Substitutions in a minibinder against an archaeal DUF190 protein

The surface that this binder covered was a patch of β-strands and neighbouring loops on a DUF190 domain-containing protein from Candidatus Altarchaeales. It combined hydrophobic side chains with several basic ones and an acidic loop. The 86-residue minibinder met it with its first and third helices.

Target sequence: MEINSKETGTLIAFKLKKEVKSTERTRFFRKLYGCTDKSYYGKYTYKRKGILDDISHRVLIRAVIIVREEDAKELIDFLSDKAEVYVRKVILEEEDNAISEQKE

Starting binder sequence: QSPMEKMLKMIEDDIADELEEDPELKELFQRVSRLFRRVLRKSAKLADEGFVFFLRVLNREKRGGVEGMKRAFRKIIEEYERILAQ

Predicted structure:
């Protein structure tokens, strides 16, 4: 049984296009990472989910994310609307274990 | 300009405040950038592997703030010099 073959993932780096205005930038990142909202005069707070909350991922630095190969298309499609996207296949390392073991 | 050089510019912009505050950090980043361009001229494949190494080392050290980034850049410089010596 081949259980030690190298598992791969997709590294995605993106840069928002220069035409994107600051309000669009804020909305883009809220949709990507999620946010905490307040309602009813700030009396209640709640977490609004972003796309990455439903995708196994690891953020290396801001704007560089590793995901499973099967999830890459969904993330790339979202990012491509507002950003230039650079994609690389990478071999997953031990620090990426949350990616390789997530999602049943 | 290669995609990796564009990503280095993105990283430079992302840490611009830290680079402005610490001249040593700025010099280390400039050395990383110069060495990366030499690696890229030598081999696109080695540059691709070297850029992933850069991102992973920086990620491991980022919680150390400016001092962590200096450690990361010194490690990256050593690796790029090793590649160029081959």
């Amino acid at each position: 049984m081949e259980i030690n073959s190298k598992e791969t993932g997709t590294l995605i780096a993106f840069k928002l296009k220069k035409e994107v205005k600051s309000t669009e930038r804020t909305r883009f990142f809220r949709k990507l990472y999620g946010c905490t909202d307040k309602s009813y005069y700030g009396k209640y707070t709640y977490k609004r989910k972003g796309i990455l909350d439903d995708i196994s991922h690891r953020v290396l630095i801001r704007a560089v994310i590793i995901v499973r190969e099967e999830d890459a298309k969904e993330l790339i499609d979202f990012l491509s609307d507002k950003a230039e996207v650079y994609v690389r296949k990478v071999i997953l390392e031990e620090e990426d274990n949350a990616i390789s073991e997530q999602k049943e | 300009q290669s995609p990796m050089e564009k990503m280095l510019k993105m990283i430079e912009d992302d840490i611009a405040d830290e680079l402005e505050e610490d001249p040593e950090l700025k010099e280390l980043f400039q050395r990383v950038s110069r060495l990366f361009r030499r690696v890229l001229r030598k081999s696109a494949k080695l540059a691709d592997e070297g850029f992933v190494f850069f991102l992973r080392v920086l990620n491991r050290e980022k919680r150390g703030g400016v001092e962590g980034m200096k450690r990361a850049f010194r490690k990256i410089i050593e690796e790029y010099e090793r590649i160029l010596a081959q």

Every structure and change in binding described here came from a computer model assessing predicted interfaces, and none was measured. Each variant was made from, and compared with, the reference: the leading design at that point, initially the starting binder. Substitutions always refer to the binder.

1. The first variant combined Arg56→Ile and Arg60→Lys in helix 3. Arg56 had formed salt bridges with the target's loop residues Glu93, Glu95 and Asp96, while lying near the like-charged Arg58; binder Arg60 had paired with Glu93 and Glu95. By the model, the variant was far less likely to bind. It could not be placed reliably on the target. Isoleucine has no charge to offer an acidic loop, though the lysine may also have contributed.

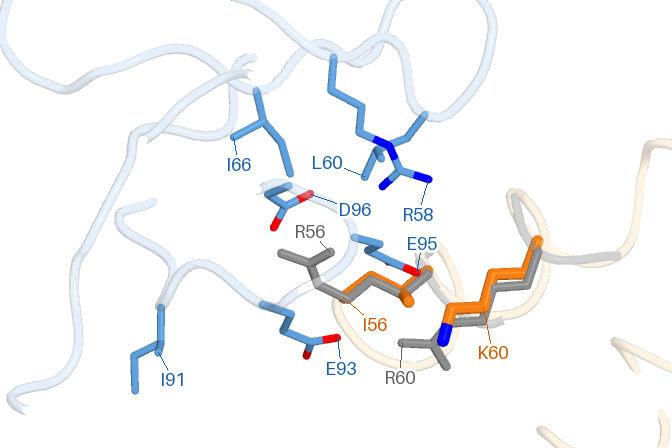
Arg56→Ile and Arg60→Lys by target Glu93, Glu95 and Asp96, with old side chains gray, new ones orange and target residues blue. Each close-up shows one of several predicted models, with close polar atoms joined by dashes; the text counts only contacts that most of the models share.

2. Met10→Gln and Asp14→Glu in helix 1 accompanied Arg56→Ala. Met10 had rested against target Phe14 and Lys15, Asp14 had paired with target Arg62, and Arg56 with the acidic loop. The result was a much poorer predicted binder. Its position was uncertain, and the lost positive charge was only one possible cause.

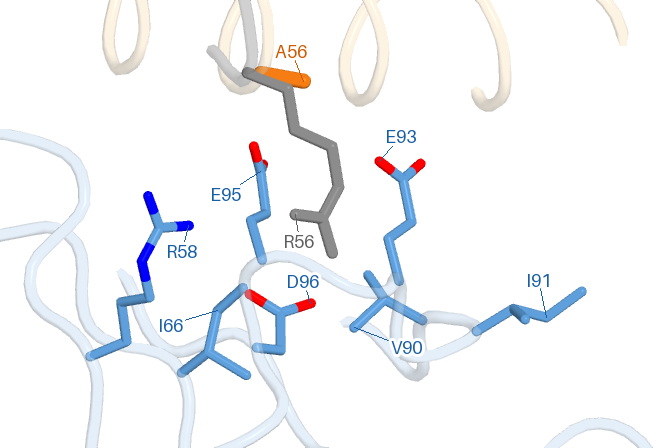
Arg56→Ala with target Arg58, Glu93, Glu95 and Asp96.

3. Asn59→Tyr replaced a helix 3 residue that had hydrogen-bonded to target Arg58 and to the backbone of Leu60. This variant was predicted to bind more weakly. No dependable arrangement emerged, but a bulky ring probably fitted badly where a short amide had approached the target's main chain.

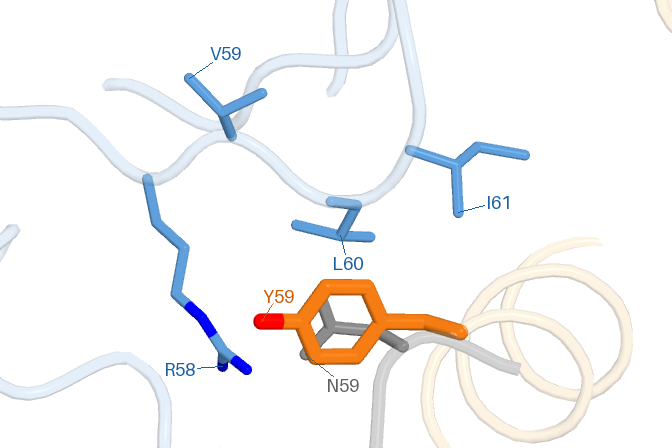
Asn59→Tyr beside target Arg58, Val59, Leu60 and Ile61.

4. Arg56→Glu reversed the charge facing the acidic loop, and Leu58→Val shortened a side chain that had only grazed target Ile61. Together they were predicted to destabilize the complex severely. The model found no clear way to seat the binder. Repulsion between the glutamate and the loop was a plausible cause, although the valine was not tested alone.

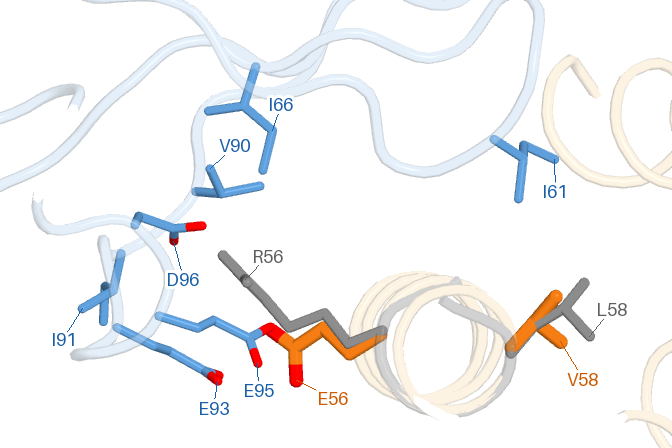
Arg56→Glu and Leu58→Val with target Ile61, Glu93, Glu95 and Asp96.

5. Leu55→Arg came with Leu58→Phe, both in helix 3. Leu55 had nestled against target Leu11 and Val64, while Leu58 had brushed Ile61. The pair made binding far less likely, by the model. The interface was left undefined; burying a charge among hydrophobic strand residues would be costly, and the added ring may have crowded them.

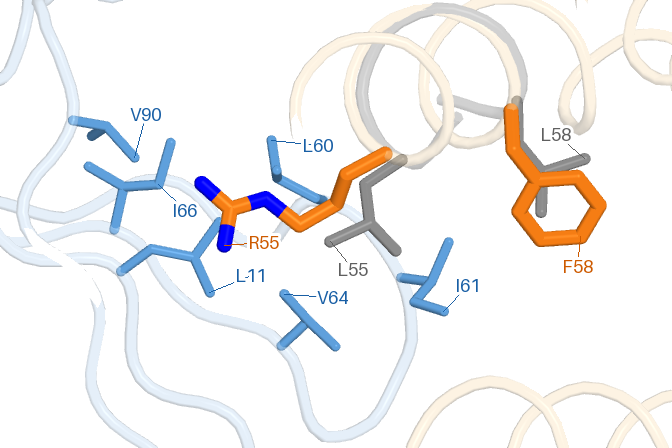
Leu55→Arg and Leu58→Phe near target Leu11, Ile61 and Val64.

6. Arg56→Leu was made alone, at the residue that had bridged to target Glu93, Glu95 and Asp96. Predicted binding became much weaker. The binder had no reliable placement, and this time one substitution was responsible. Hydrophobic bulk apparently could not replace a long, positively charged side chain at this loop.

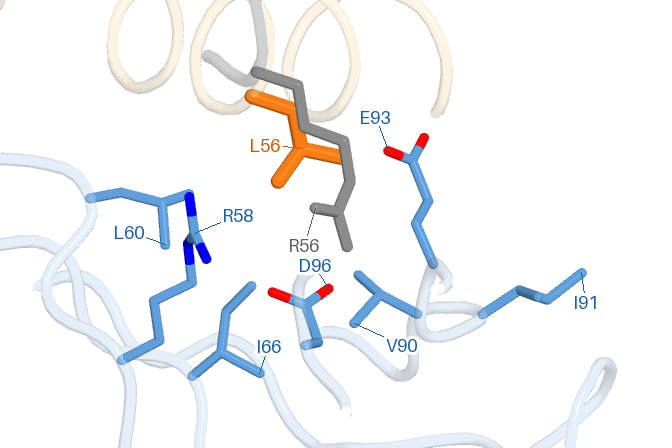
Arg56→Leu with target Arg58, Glu93 and Asp96.

7. Met10→Ile was paired with Lys62→Gln in helix 3. The methionine had lain against target Phe14 and Lys15, and the lysine had just reached target Leu60. This was a better predicted binder, and it became the reference. Ile10 kept both contacts and added target Tyr86, while Gln62 hydrogen-bonded to the backbone of Leu60. Either the wider packing or the new bond could have helped.

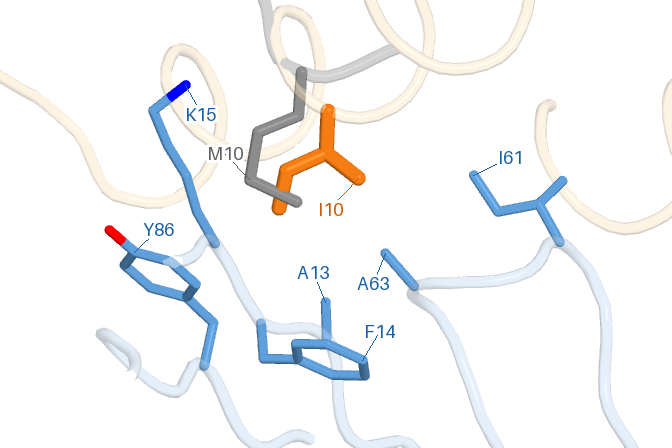
Met10→Ile among target Ala13, Phe14, Lys15 and Tyr86.

8. Val52→Ile enlarged a helix 3 residue that had touched target Val90, while Arg56→Ala trimmed the partner of the acidic loop. By the model, the combination was much less likely to bind. Its contacts could not be established. Since losing Arg56 alone had been so damaging, the result said little about Ile52.

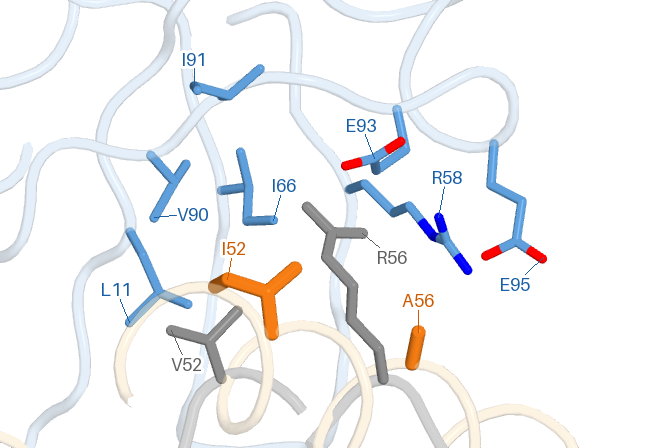
Val52→Ile and Arg56→Ala near target Val90, Glu93 and Glu95.

9. Met4→Gln altered a residue early in helix 1 that had made no consistent contact with the target. The substitution was predicted to stabilize the complex and was carried forward. Gln4 only skimmed target Arg88, and binder Leu55 gained contact with target Ile61. A polar residue may have suited this peripheral site, but the contacts offered no firm explanation.

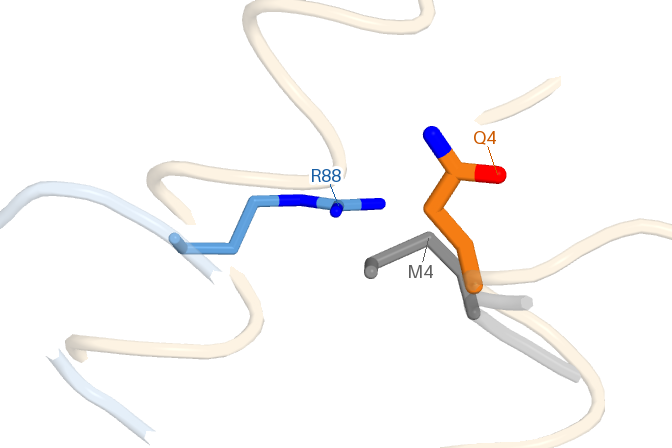
Met4→Gln near target Arg88.

10. Ile10→Leu, Asp14→Lys and Asp48→Ala came together. Ile10 had touched target Ala13, Phe14, Lys15 and Tyr86; Asp14 had by now settled against Ile61; and Asp48, in helix 3, had formed a salt bridge with Arg88. The variant was a far poorer predicted binder. Leu10 made only glancing contact with target Phe14 and Ala63, Lys14 with Arg62, and Ala48 touched Arg88 without charge pairing. Binder Leu55 also lost target Leu60 and Ile61. Looser packing and a worse charge match probably combined.

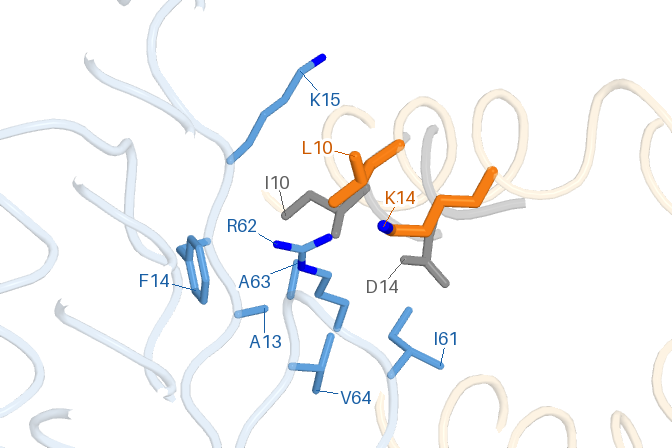
Ile10→Leu and Asp14→Lys by target Phe14, Arg62 and Ala63.

11. Lys6→Ser in helix 1 joined Leu55→Met. Lys6 had leaned on target Tyr86, and Leu55 on Leu60, Ile61 and Val64. Predicted to bind more tightly, this variant took over as the reference. Ser6 stayed against Tyr86 and added a hydrogen bond to it, while Met55 kept the leucine's partners. The gain may have come from that bond, from methionine's more flexible fit, or from both.

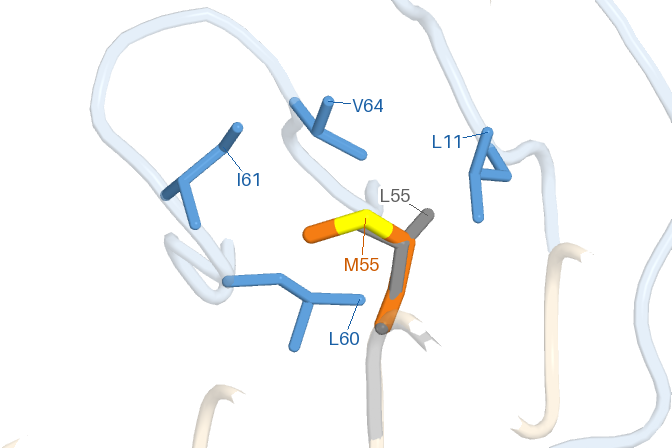
Leu55→Met against target Leu11, Leu60, Ile61 and Val64.

12. Met55→Phe and Asn59→Ser were made together. Met55 had covered target Leu60, Ile61 and Val64, and Asn59 had hydrogen-bonded to Arg58 and the backbone of Val59 and Leu60. The model predicted a strongly destabilized complex. Phe55 lost Leu60, and Ser59 kept only the hydrogen bond to Leu60. In helix 1, Ser6 and Ile10 lost their packing against target Tyr86, and Asp14 against Ile61, suggesting that the binder had shifted.

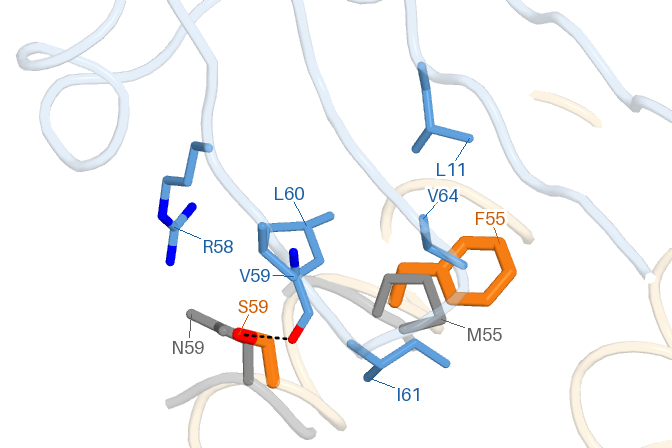
Met55→Phe and Asn59→Ser with target Arg58, Leu60, Ile61 and Val64.

13. Ala16→Glu, at a helix 1 site with no regular target contact, accompanied Met55→Phe, at the residue lying over target Leu60, Ile61 and Val64. Binding was predicted to be far weaker. Yet Phe55 kept those partners, Glu16 remained unengaged, and binder Leu58 gained target Ile61. The contacts did not explain the drop, though two setbacks involving Phe55 cast suspicion on its rigid ring.

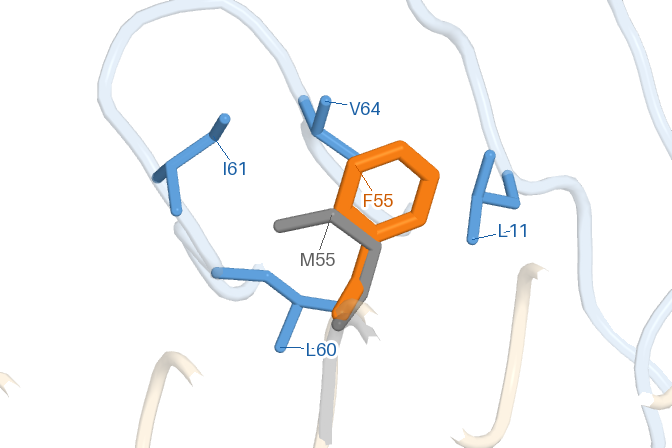
Met55→Phe over target Leu11, Leu60, Ile61 and Val64.

14. The next variant carried Asp14→Tyr, Asp48→Tyr and Asn59→Ile. These residues had respectively touched target Ile61, paired with Arg88, and hydrogen-bonded along the stretch from Arg58 to Leu60. It was far less likely to bind, by the model. No trustworthy complex resulted. Exchanging small polar groups for bulkier, more hydrophobic ones probably sacrificed both fit and polar pairing.

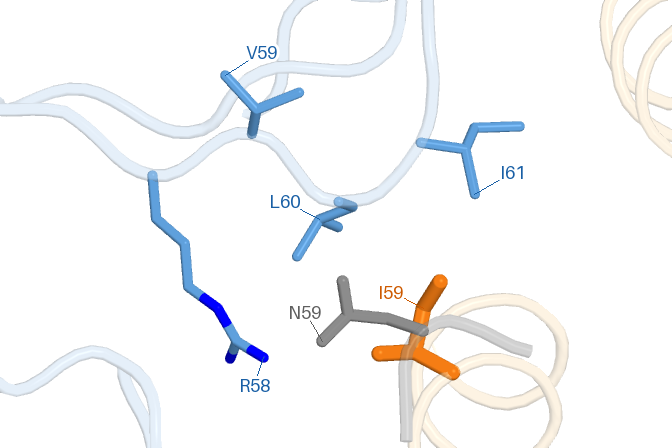
Asn59→Ile beside target Arg58, Val59, Leu60 and Ile61.

15. Ile10→Met restored the original residue, alongside Asp14→Asn and Asn59→Asp. Ile10 had spanned target Ala13 to Lys15 and Tyr86, Asp14 had touched Ile61, and Asn59 had bonded to Arg58 and the nearby backbone. The trio gave a better predicted binder and was adopted as the reference. Met10 met target Lys15 and Ala63, Asn14 hydrogen-bonded to the backbone of Arg62, and Asp59 formed a salt bridge with Arg58, despite lying near Glu95. Binder Gln4, Ser6 and Met7 gained contacts with target Tyr86, Glu84 and Phe14, respectively. These additions seemingly outweighed losses that included Met55's contact with Leu60 and Arg56's salt bridge to Glu95, but no single substitution could be credited.

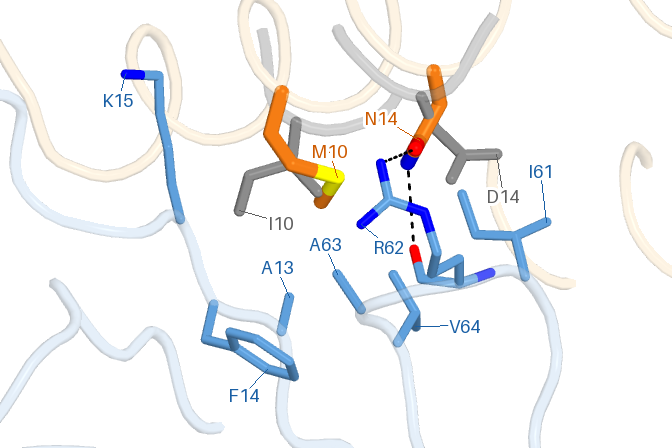
Ile10→Met and Asp14→Asn near target Lys15, Arg62 and Ala63.

16. Gln4→Val was combined with Arg56→Tyr. Gln4 had rested on target Tyr86, while Arg56 had paired with Glu93 and Asp96 and hydrogen-bonded to the backbone of Ile91. A much poorer predicted binder resulted. Its placement was uncertain. Tyrosine can donate a hydrogen bond but cannot form arginine's salt bridges, which could account for the drop whatever the valine did.

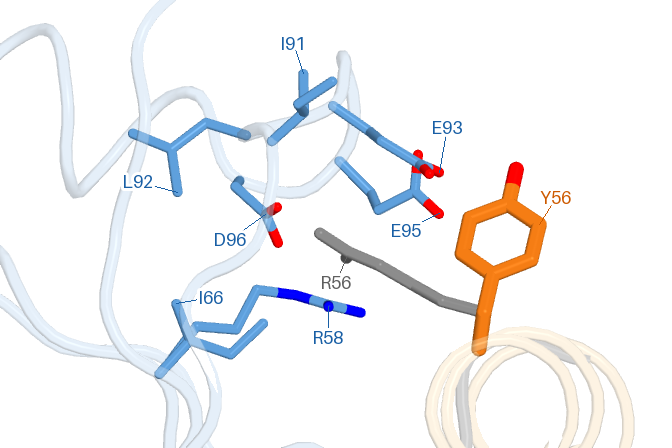
Arg56→Tyr by target Ile91, Glu93 and Asp96.

17. Phe51→Met changed a helix 3 residue that had sat against target Ala13 and Tyr86. This single substitution was predicted to destabilize the complex greatly. Met51 only brushed Tyr86. Binder Pro3 and Asn14 gained packing against target Tyr86 and Arg62, but the contacts that Gln4, Ser6 and Met7 had recently acquired disappeared. The ring seemed both to cover the strands and to help position helix 1.

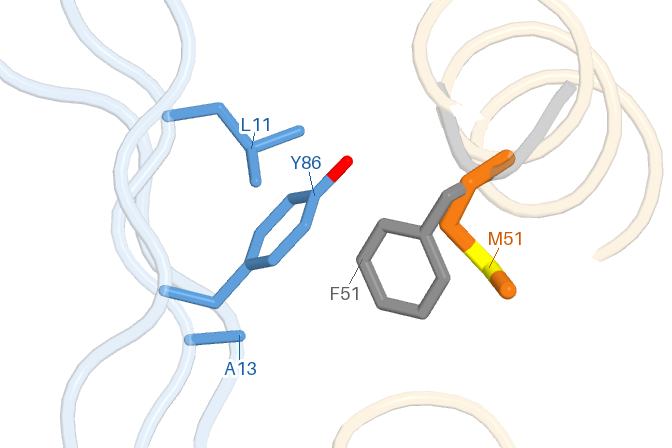
Phe51→Met with target Leu11, Ala13 and Tyr86.

18. Pro3→Leu accompanied Arg56→Met. Pro3 had lightly touched target Glu84 and Tyr86, and Arg56 had engaged Ile91, Glu93 and Asp96. The model predicted far weaker binding. It could not settle on an interface. Methionine offered much of arginine's length without its charge, a likely shortcoming here, although Leu3 was not tested separately.

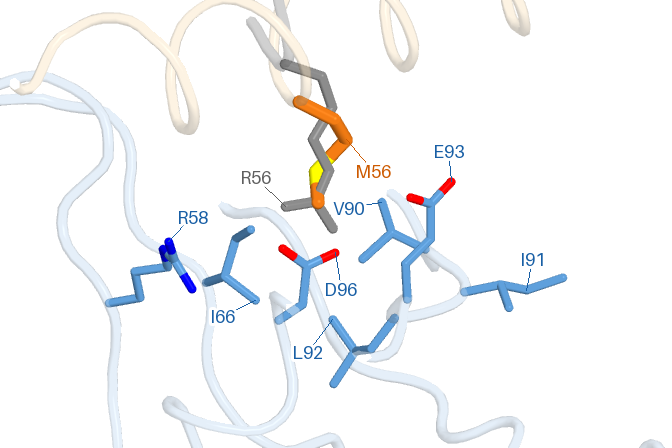
Arg56→Met near target Ile91, Glu93 and Asp96.

The best design overall was variant 15, a far better predicted binder than the start, with a confidently modelled interface. It carried Met4→Gln, Lys6→Ser, Asp14→Asn, Leu55→Met, Asn59→Asp and Lys62→Gln.

Final binder sequence: QSPQESMLKMIEDNIADELEEDPELKELFQRVSRLFRRVLRKSAKLADEGFVFFMRVLDREQRGGVEGMKRAFRKIIEEYERILAQ

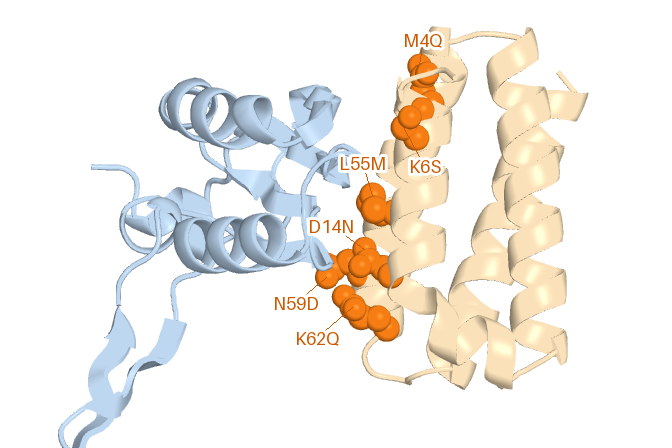
The final complex, with the target pale blue, the binder pale orange and side chains differing from the start as orange spheres.

The predictions favored a hydrophobic centre flanked by matched charges. Single substitutions gave the clearest support to binder Arg56, facing the target's acidic loop, and to the ring of Phe51, over target Ala13 and Tyr86. Position 55 appeared to suit leucine or methionine against target Ile61 and Val64, and position 59 a short asparagine or aspartate beside target Arg58. Binder Asp48 and Arg60 kept salt bridges to target Arg88 and the acidic loop, though neither was tested alone.

Along helix 1, the favored designs placed Met7 and methionine or isoleucine at position 10 against the strands. Glutamine at position 4 helped on its own, while Ser6, Asn14 and, in helix 3, Gln62 supplied hydrogen bonds as parts of favorable combinations. The predictions argued against removing the positive charge at 56, the ring at 51 or the small polar group at 59, and, less conclusively, against a charge or ring at 55 or the loss of the acid at 48.